Side-chain changes in a minibinder against a MarR family regulator

The target is a DNA-binding transcriptional regulator of the MarR family from Megamonas.

Target sequence: MLVPDTMRLGQLIYEINKKMIARQNNNLVSLGVTVQQALVIAYLDKSKDKKVTQRMIEIGLNNTNPTVTNIIKSMMSKNLIYKIQDKVDKRKYYLYLTPLGLSIASECAKRMEATDIAAYKNLTEEELKTLRVLLEKVEF

Starting binder sequence: SLEDEYEKAYAEFYKAAKKKFKEYDKAQEDGDDELTKKVGKEISELIKSFAKIFKDFMRRLKALQ

A model of the two together, with the target as the first chain:
Amino acid sequence: MLVPDTMRLGQLIYEINKKMIARQNNNLVSLGVTVQQALVIAYLDKSKDKKVTQRMIEIGLNNTNPTVTNIIKSMMSKNLIYKIQDKVDKRKYYLYLTPLGLSIASECAKRMEATDIAAYKNLTEEELKTLRVLLEKVEF
Amino acid sequence: SLEDEYEKAYAEFYKAAKKKFKEYDKAQEDGDDELTKKVGKEISELIKSFAKIFKDFMRRLKALQ
Repeated sequence: MLVPDTMRLGQLIYEINKKMIARQNNNLVSLGVTVQQALVIAYLDKSKDKKVTQRMIEIGLNNTNPTVTNIIKSMMSKNLIYKIQDKVDKRKYYLYLTPLGLSIASECAKRMEATDIAAYKNLTEEELKTLRVLLEKVEF
Repeated sequence: SLEDEYEKAYAEFYKAAKKKFKEYDKAQEDGDDELTKKVGKEISELIKSFAKIFKDFMRRLKALQ
């Protein structure tokens, strides 16, 4: 009895993702953030010229509403972000980095990039470019 | 003023944090796992200390309103 190669590939992708998340979190622990929180910080840091809603973060991080809500709540309790209610639509809130969140944003981005680079050190630039193209072709 | 006290505390924190980030990078480059862990703990404590200062600032600012 044989398992289809596509089933093995799916498991491999899942396991690689788990390992990458663990490595990212480990390299961010001294900053007091998880990789998902660091991604929110990076998103807000890159989006300083616009008003950012939770919906935009959900779309930008490809994450669910309940998960993003919990991430935001945790980040607020850590004094990394704050929210301001919209003046007209009281159901709307905009998210901003606190001074603390801003102060670690560059270091978060640097550590995430370094972890990513180290994970693929055994791939050539051409292999990495090809891998990106192939992964982008996967549809759900 | 309250804002001036906070800005001074933030500037001191930011200066110390930048110094510690450089020490962390150096320790990693040298492959010194013990120093990397030690400096990492120092960064964590620095962040926690400032978070308390920020919370106190927000509490005091709210009390003025």

Every structure and effect described here rests on a computed prediction of the interface, not on measurement.

The first trial assesses the binder's Lys55→Gln variant, whose predicted binding is on par with that of the starting design. Lys55, on the binder's second helix, only grazes the target's loop residue Asn79. Glutamine rests against it, and the binder's Ile43 also gains contact with the target's Ser30. These additions bring no evident benefit, and the starting design remains the running best.

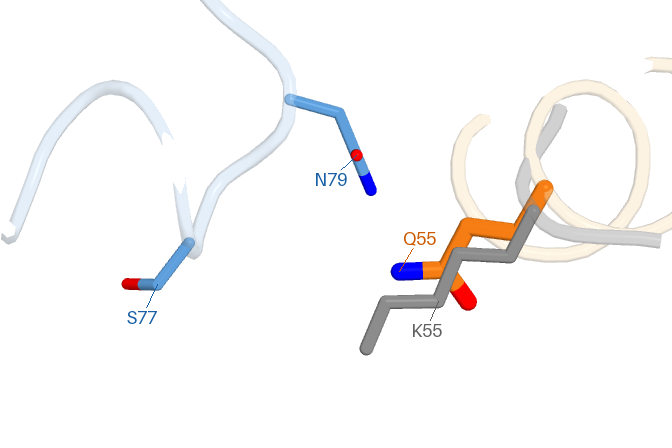
Lys55→Gln, with the old side chain in gray, the new one in orange, and target residues Ser77 and Asn79 in blue. Throughout, dashed lines are the polar contacts of just the one model drawn; only those that persist from model to model count as bonds in the text.

With Tyr10→Phe, on the first helix, the binder is expected to bind about as tightly. Tyrosine lies against the target's Pro99 and Ser103 and forms a hydrogen bond to the Pro99 backbone. Phenylalanine keeps both packing contacts but lacks the hydroxyl, which suggests that the bond adds little. Tyrosine stays.

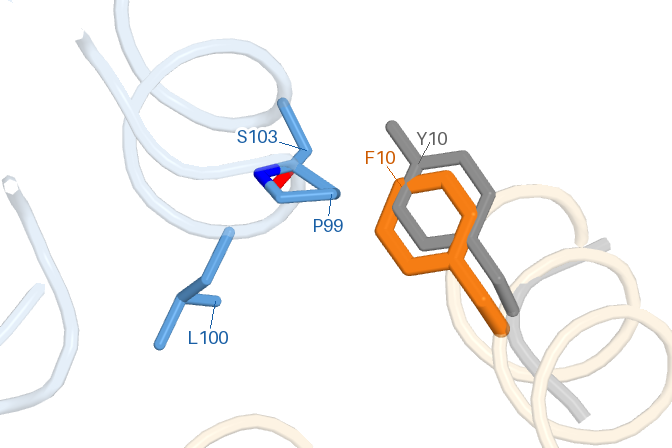
Tyr10→Phe beside target residues Pro99, Leu100 and Ser103.

Introduced into the binder, Lys55→Tyr lowers the predicted affinity. Lysine makes only glancing contact with the target's Asn79, and the variant cannot be placed reliably on the target. A rigid ring may be harder to fit beside this loop than flexible lysine or glutamine, but there are no dependable contacts to confirm it. The change is dropped.

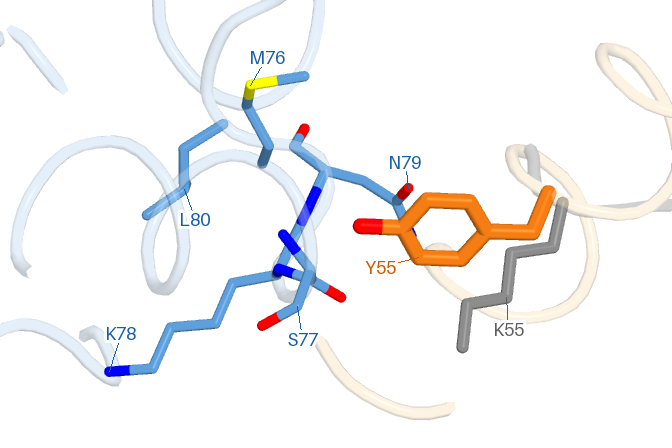
Lys55→Tyr laid onto the earlier design's pose, with target residues Met76 through Leu80.

In a word, the prediction for Phe21→Gln is worse. Phe21, on the binder's first helix, sits against the target's Leu31 and Glu107, whereas the glutamine variant has no trustworthy bound arrangement. A polar amide is probably a poor substitute for a ring that can cover leucine and the hydrocarbon stem of glutamate. Phenylalanine is retained.

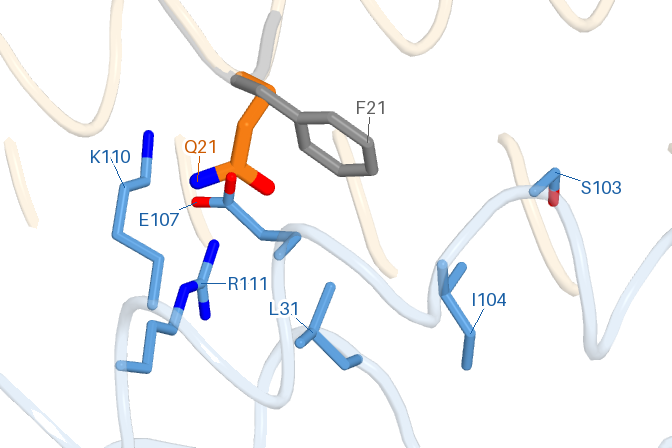
Phe21→Gln superimposed on the earlier design's pose, near target residues including Leu31, Ile104 and Glu107.

The next trial assesses Tyr6→Phe, and its modelled binding is stronger than that of the running best. Tyrosine, early in the binder's first helix, scarcely reaches the target's Pro99, while phenylalanine settles against it. Without a hydroxyl that needs water or a bonding partner, the ring may approach the nonpolar proline more easily. This variant becomes the running best.

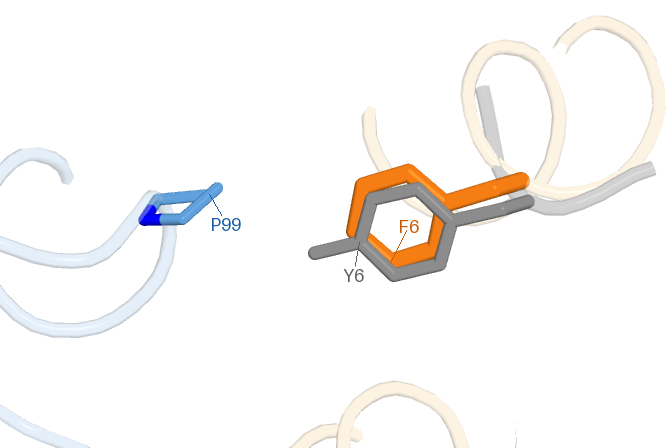
Tyr6→Phe beside the target's Pro99.

With Lys55→His, the binder is expected to hold the target about as tightly. In the running best, Lys55 now leans on the target's Asn79, and histidine gives up most of that contact. Together with the glutamine result, this suggests that touching Asn79 from here matters little. Lysine stays.

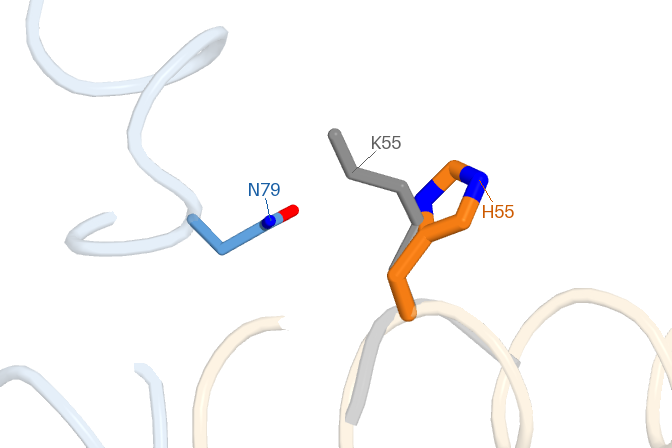
Lys55→His beside the target's Asn79.

Introducing Ile47→His severely compromises the computed affinity. Ile47, on the binder's second helix, bridges the target's Leu31 and Leu100, and the histidine variant yields no convincing placement. The likely cause is that a flat, polar ring cannot replace a branched hydrocarbon between two leucines. Isoleucine is kept.

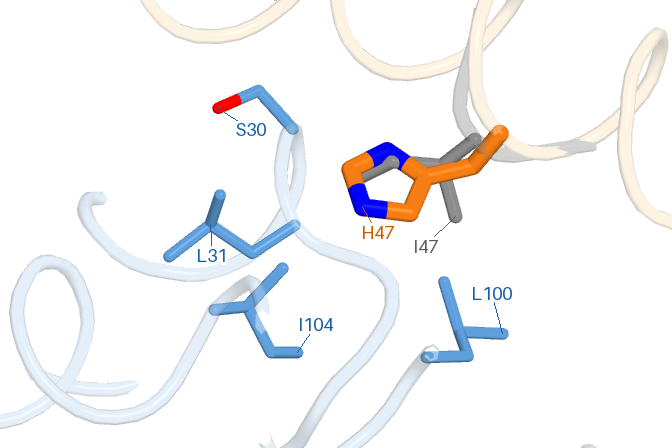
Ile47→His laid onto the earlier design's pose, with target residues Ser30, Leu31, Leu100 and Ile104.

Summed up briefly, Phe54→Gln is predicted to be far better. Phenylalanine, on the binder's second helix, lies against the target's Asn79, Thr98 and Pro99. Glutamine still touches Thr98, and it forms hydrogen bonds to that residue and to the backbones of Asn79 and Leu100. Where the target's loops meet a helix, they offer polar groups that a phenyl ring cannot satisfy, so an amide able both to donate and to accept bonds plausibly suits the spot. The binder's Tyr10 loses its bond to the target's Pro99, which already appeared dispensable. Gln54 is carried forward.

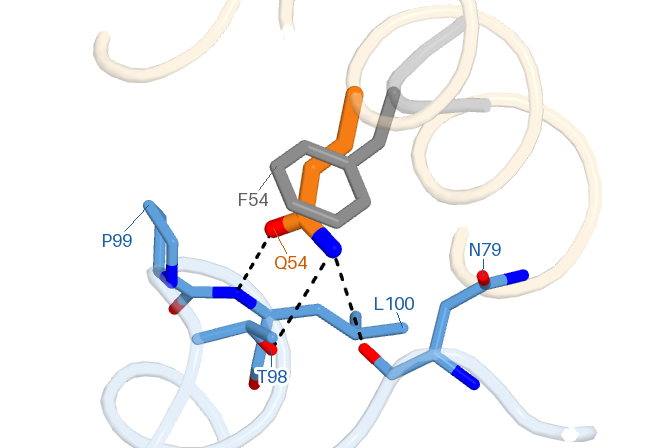
Phe54→Gln among target residues Asn79, Thr98, Pro99 and Leu100.

For the Ile43→Asn variant, predicted binding is much weaker than that of the running best. Isoleucine, on the second helix, rests on the target's Ser30, while asparagine merely brushes Ser30, Leu31 and Arg111. The short polar side chain seems to surrender packing without gaining a bond in return, and it is not adopted.

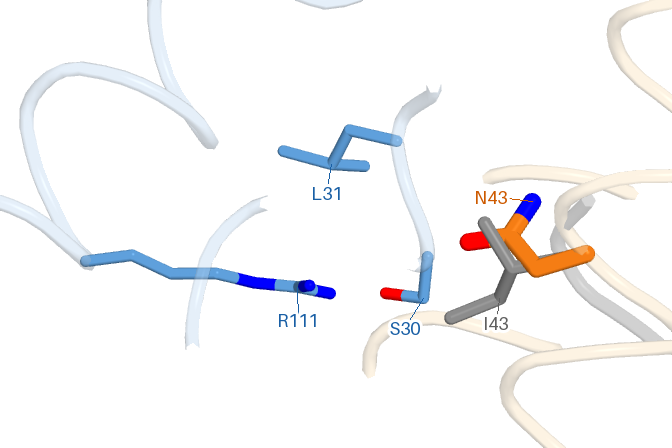
Ile43→Asn near target residues Ser30, Leu31 and Arg111.

With Phe21→Trp, the binder is expected to bind far less tightly. No reliable complex emerges to show what becomes of the contacts with the target's Leu31 and Glu107. Aromatic character alone is apparently insufficient, and the larger indole may not fit where the phenyl ring does. The running best is unchanged.

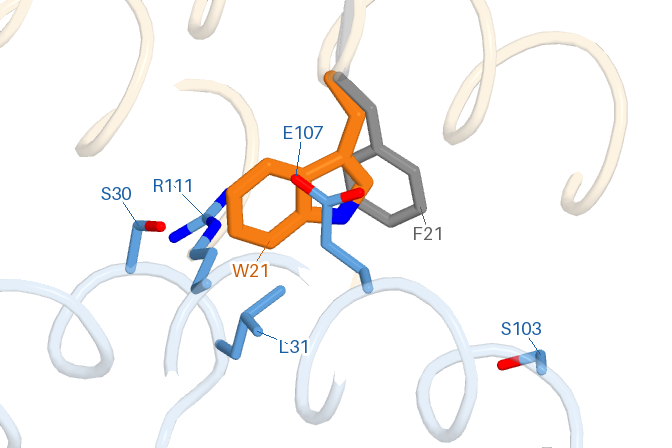
Phe21→Trp overlaid on the earlier design's pose, with target residues including Leu31, Glu107 and Arg111.

Placed in the binder's first helix, Ala17→Leu improves the predicted affinity. Alanine has no consistent contact with the target, but leucine reaches the target's Ser103, which the binder's Tyr10 and Tyr14 also touch. The longer side chain probably fills a gap beside existing packing. Leu17 joins Phe6 and Gln54 in the running best.

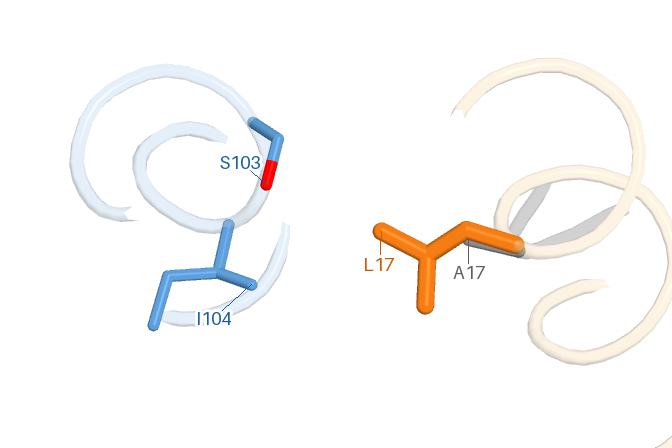
Ala17→Leu beside target residues Ser103 and Ile104.

The short verdict on Phe21→Arg is that predicted binding is far worse. Arginine might in principle pair with the target's Glu107, but the variant finds no dependable position. It removes the phenyl ring from the target's Leu31 and would bring positive charge near the target's Arg111, either of which could be costly. Phe21 stays.

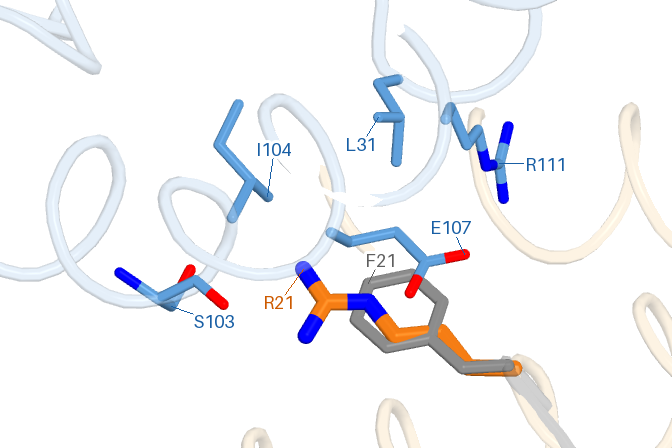
Phe21→Arg laid onto the earlier design's pose, with target residues including Leu31, Glu107 and Arg111.

The Ala51→Leu variant is assessed next, and its computed binding is weaker than that of the running best. Alanine, on the second helix, hardly meets the target's Asn79 and Leu100, whereas leucine presses on both. The binder's Lys55 also gains contact with Asn79, but its Gln54 loses packing against the target's Thr98. The added bulk may disturb the neighboring glutamine at a cost that outweighs the new contacts. Alanine is retained.

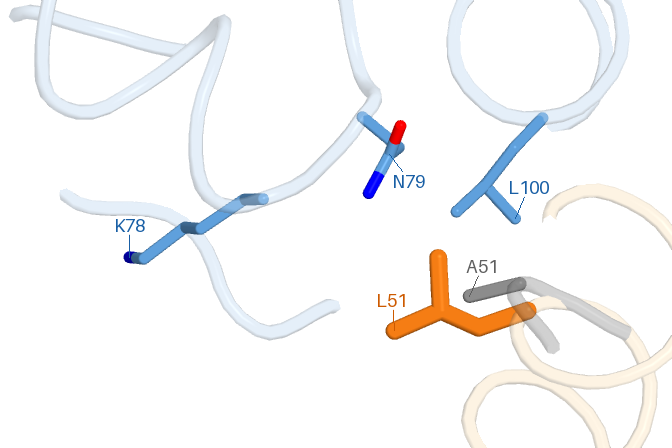
Ala51→Leu near target residues Lys78, Asn79 and Leu100.

With Ile43→Glu, the binder is expected to bind about as tightly as before. Packing against the target's Ser30 gives way to a hydrogen bond with that serine and a salt bridge with the target's Arg111. Unlike asparagine, glutamate has the reach and charge to engage both, which appears to repay the lost packing without exceeding it. Isoleucine remains.

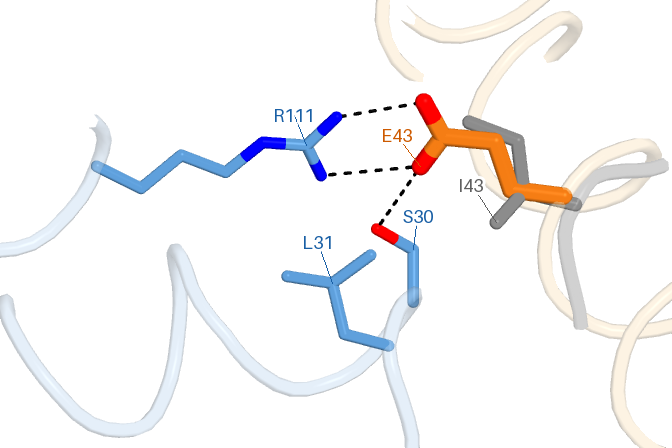
Ile43→Glu near target residues Ser30, Leu31 and Arg111.

Introduced into the binder, Gln54→His sharply reduces the modelled affinity. Histidine touches the target's Asn79 and forms a hydrogen bond with it, but glutamine's bonds to the target's Thr98 and Leu100 disappear. The binder's Tyr10 regains its bond to the target's Pro99 backbone without making up the loss. The site seems to depend on the reach and geometry of the amide as well as its polarity, and Gln54 is kept.

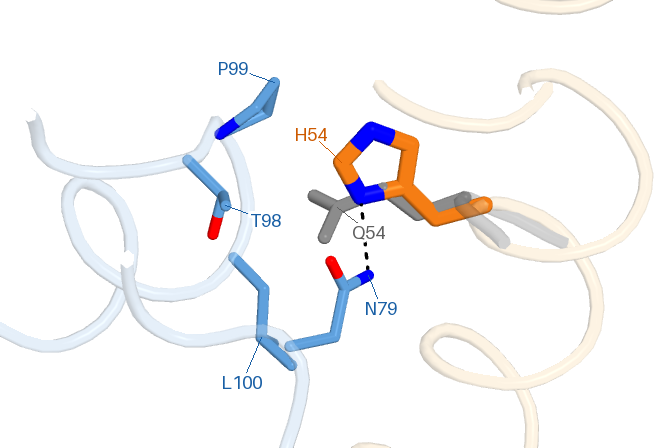
Gln54→His among target residues Asn79, Thr98, Pro99 and Leu100.

In a word, the computed outcome of Gly40→Leu is worse. Glycine, on the second helix, only skims the target's Ser30. In the variant, both Leu40 and the binder's Ser44 lie against that serine, but the binder's Ile47 loses contact with the target's Leu100. Bulk here may shift the helix, trading a valuable hydrophobic contact for lesser ones. Glycine stays.

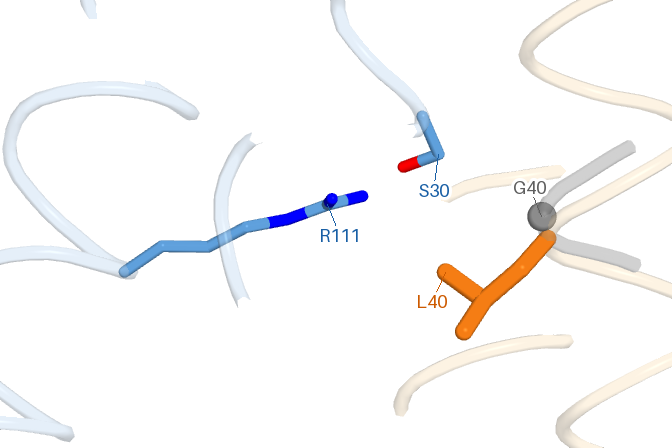
Gly40→Leu near target residues Ser30 and Arg111.

The best design in the series combines Tyr6→Phe, Ala17→Leu and Phe54→Gln. It is predicted to bind far better than the starting design, and its interface is modelled with confidence.

Final binder sequence: SLEDEFEKAYAEFYKALKKKFKEYDKAQEDGDDELTKKVGKEISELIKSFAKIQKDFMRRLKALQ

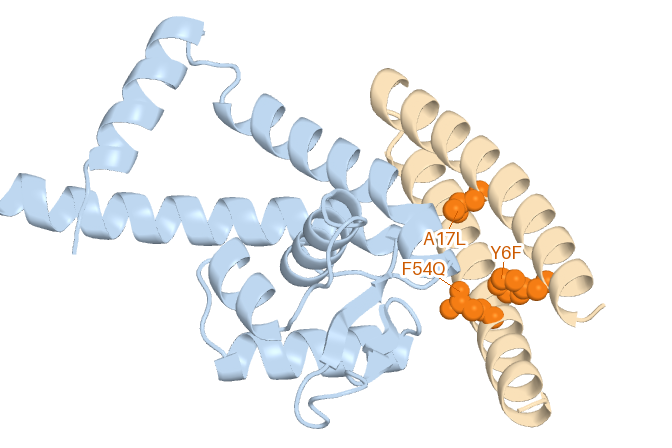
The whole final complex, with the target in pale blue, the binder in pale orange, and the side chains that differ from the start as orange spheres.

Against this target, the predictions favor a largely hydrophobic face across two helices, with one well-matched polar anchor. The binder's Phe21 and Ile47 cover the target's Leu31, and Ile47 joins the binder's Phe13 and Phe50 around the target's Leu100. Phenylalanine at binder position 6 and leucine at 17 extend the packing over the target's Pro99 and Ser103, while position 10 accepts tyrosine or phenylalanine. The anchor is glutamine at 54, bonded to the target's Asn79, Thr98 and Leu100. Position 43 is served by either an isoleucine that packs or a glutamate that finds polar partners. The binder's Tyr24 touches the target's Arg111, and its Asp25 pairs with the target's Lys110 close to the like charge of Glu107, but no trial tests their worth, or that of binder positions 13, 14 and 50.

The predictions disfavor glutamine, tryptophan or arginine at binder position 21, histidine at 47, histidine or phenylalanine at 54, asparagine at 43, and tyrosine at the otherwise tolerant 55. They also favor keeping positions 40 and 51 small: added bulk helps where it appears to fill a gap, as at 17, and hurts where its new contacts come at the expense of those made by Ile47 or Gln54.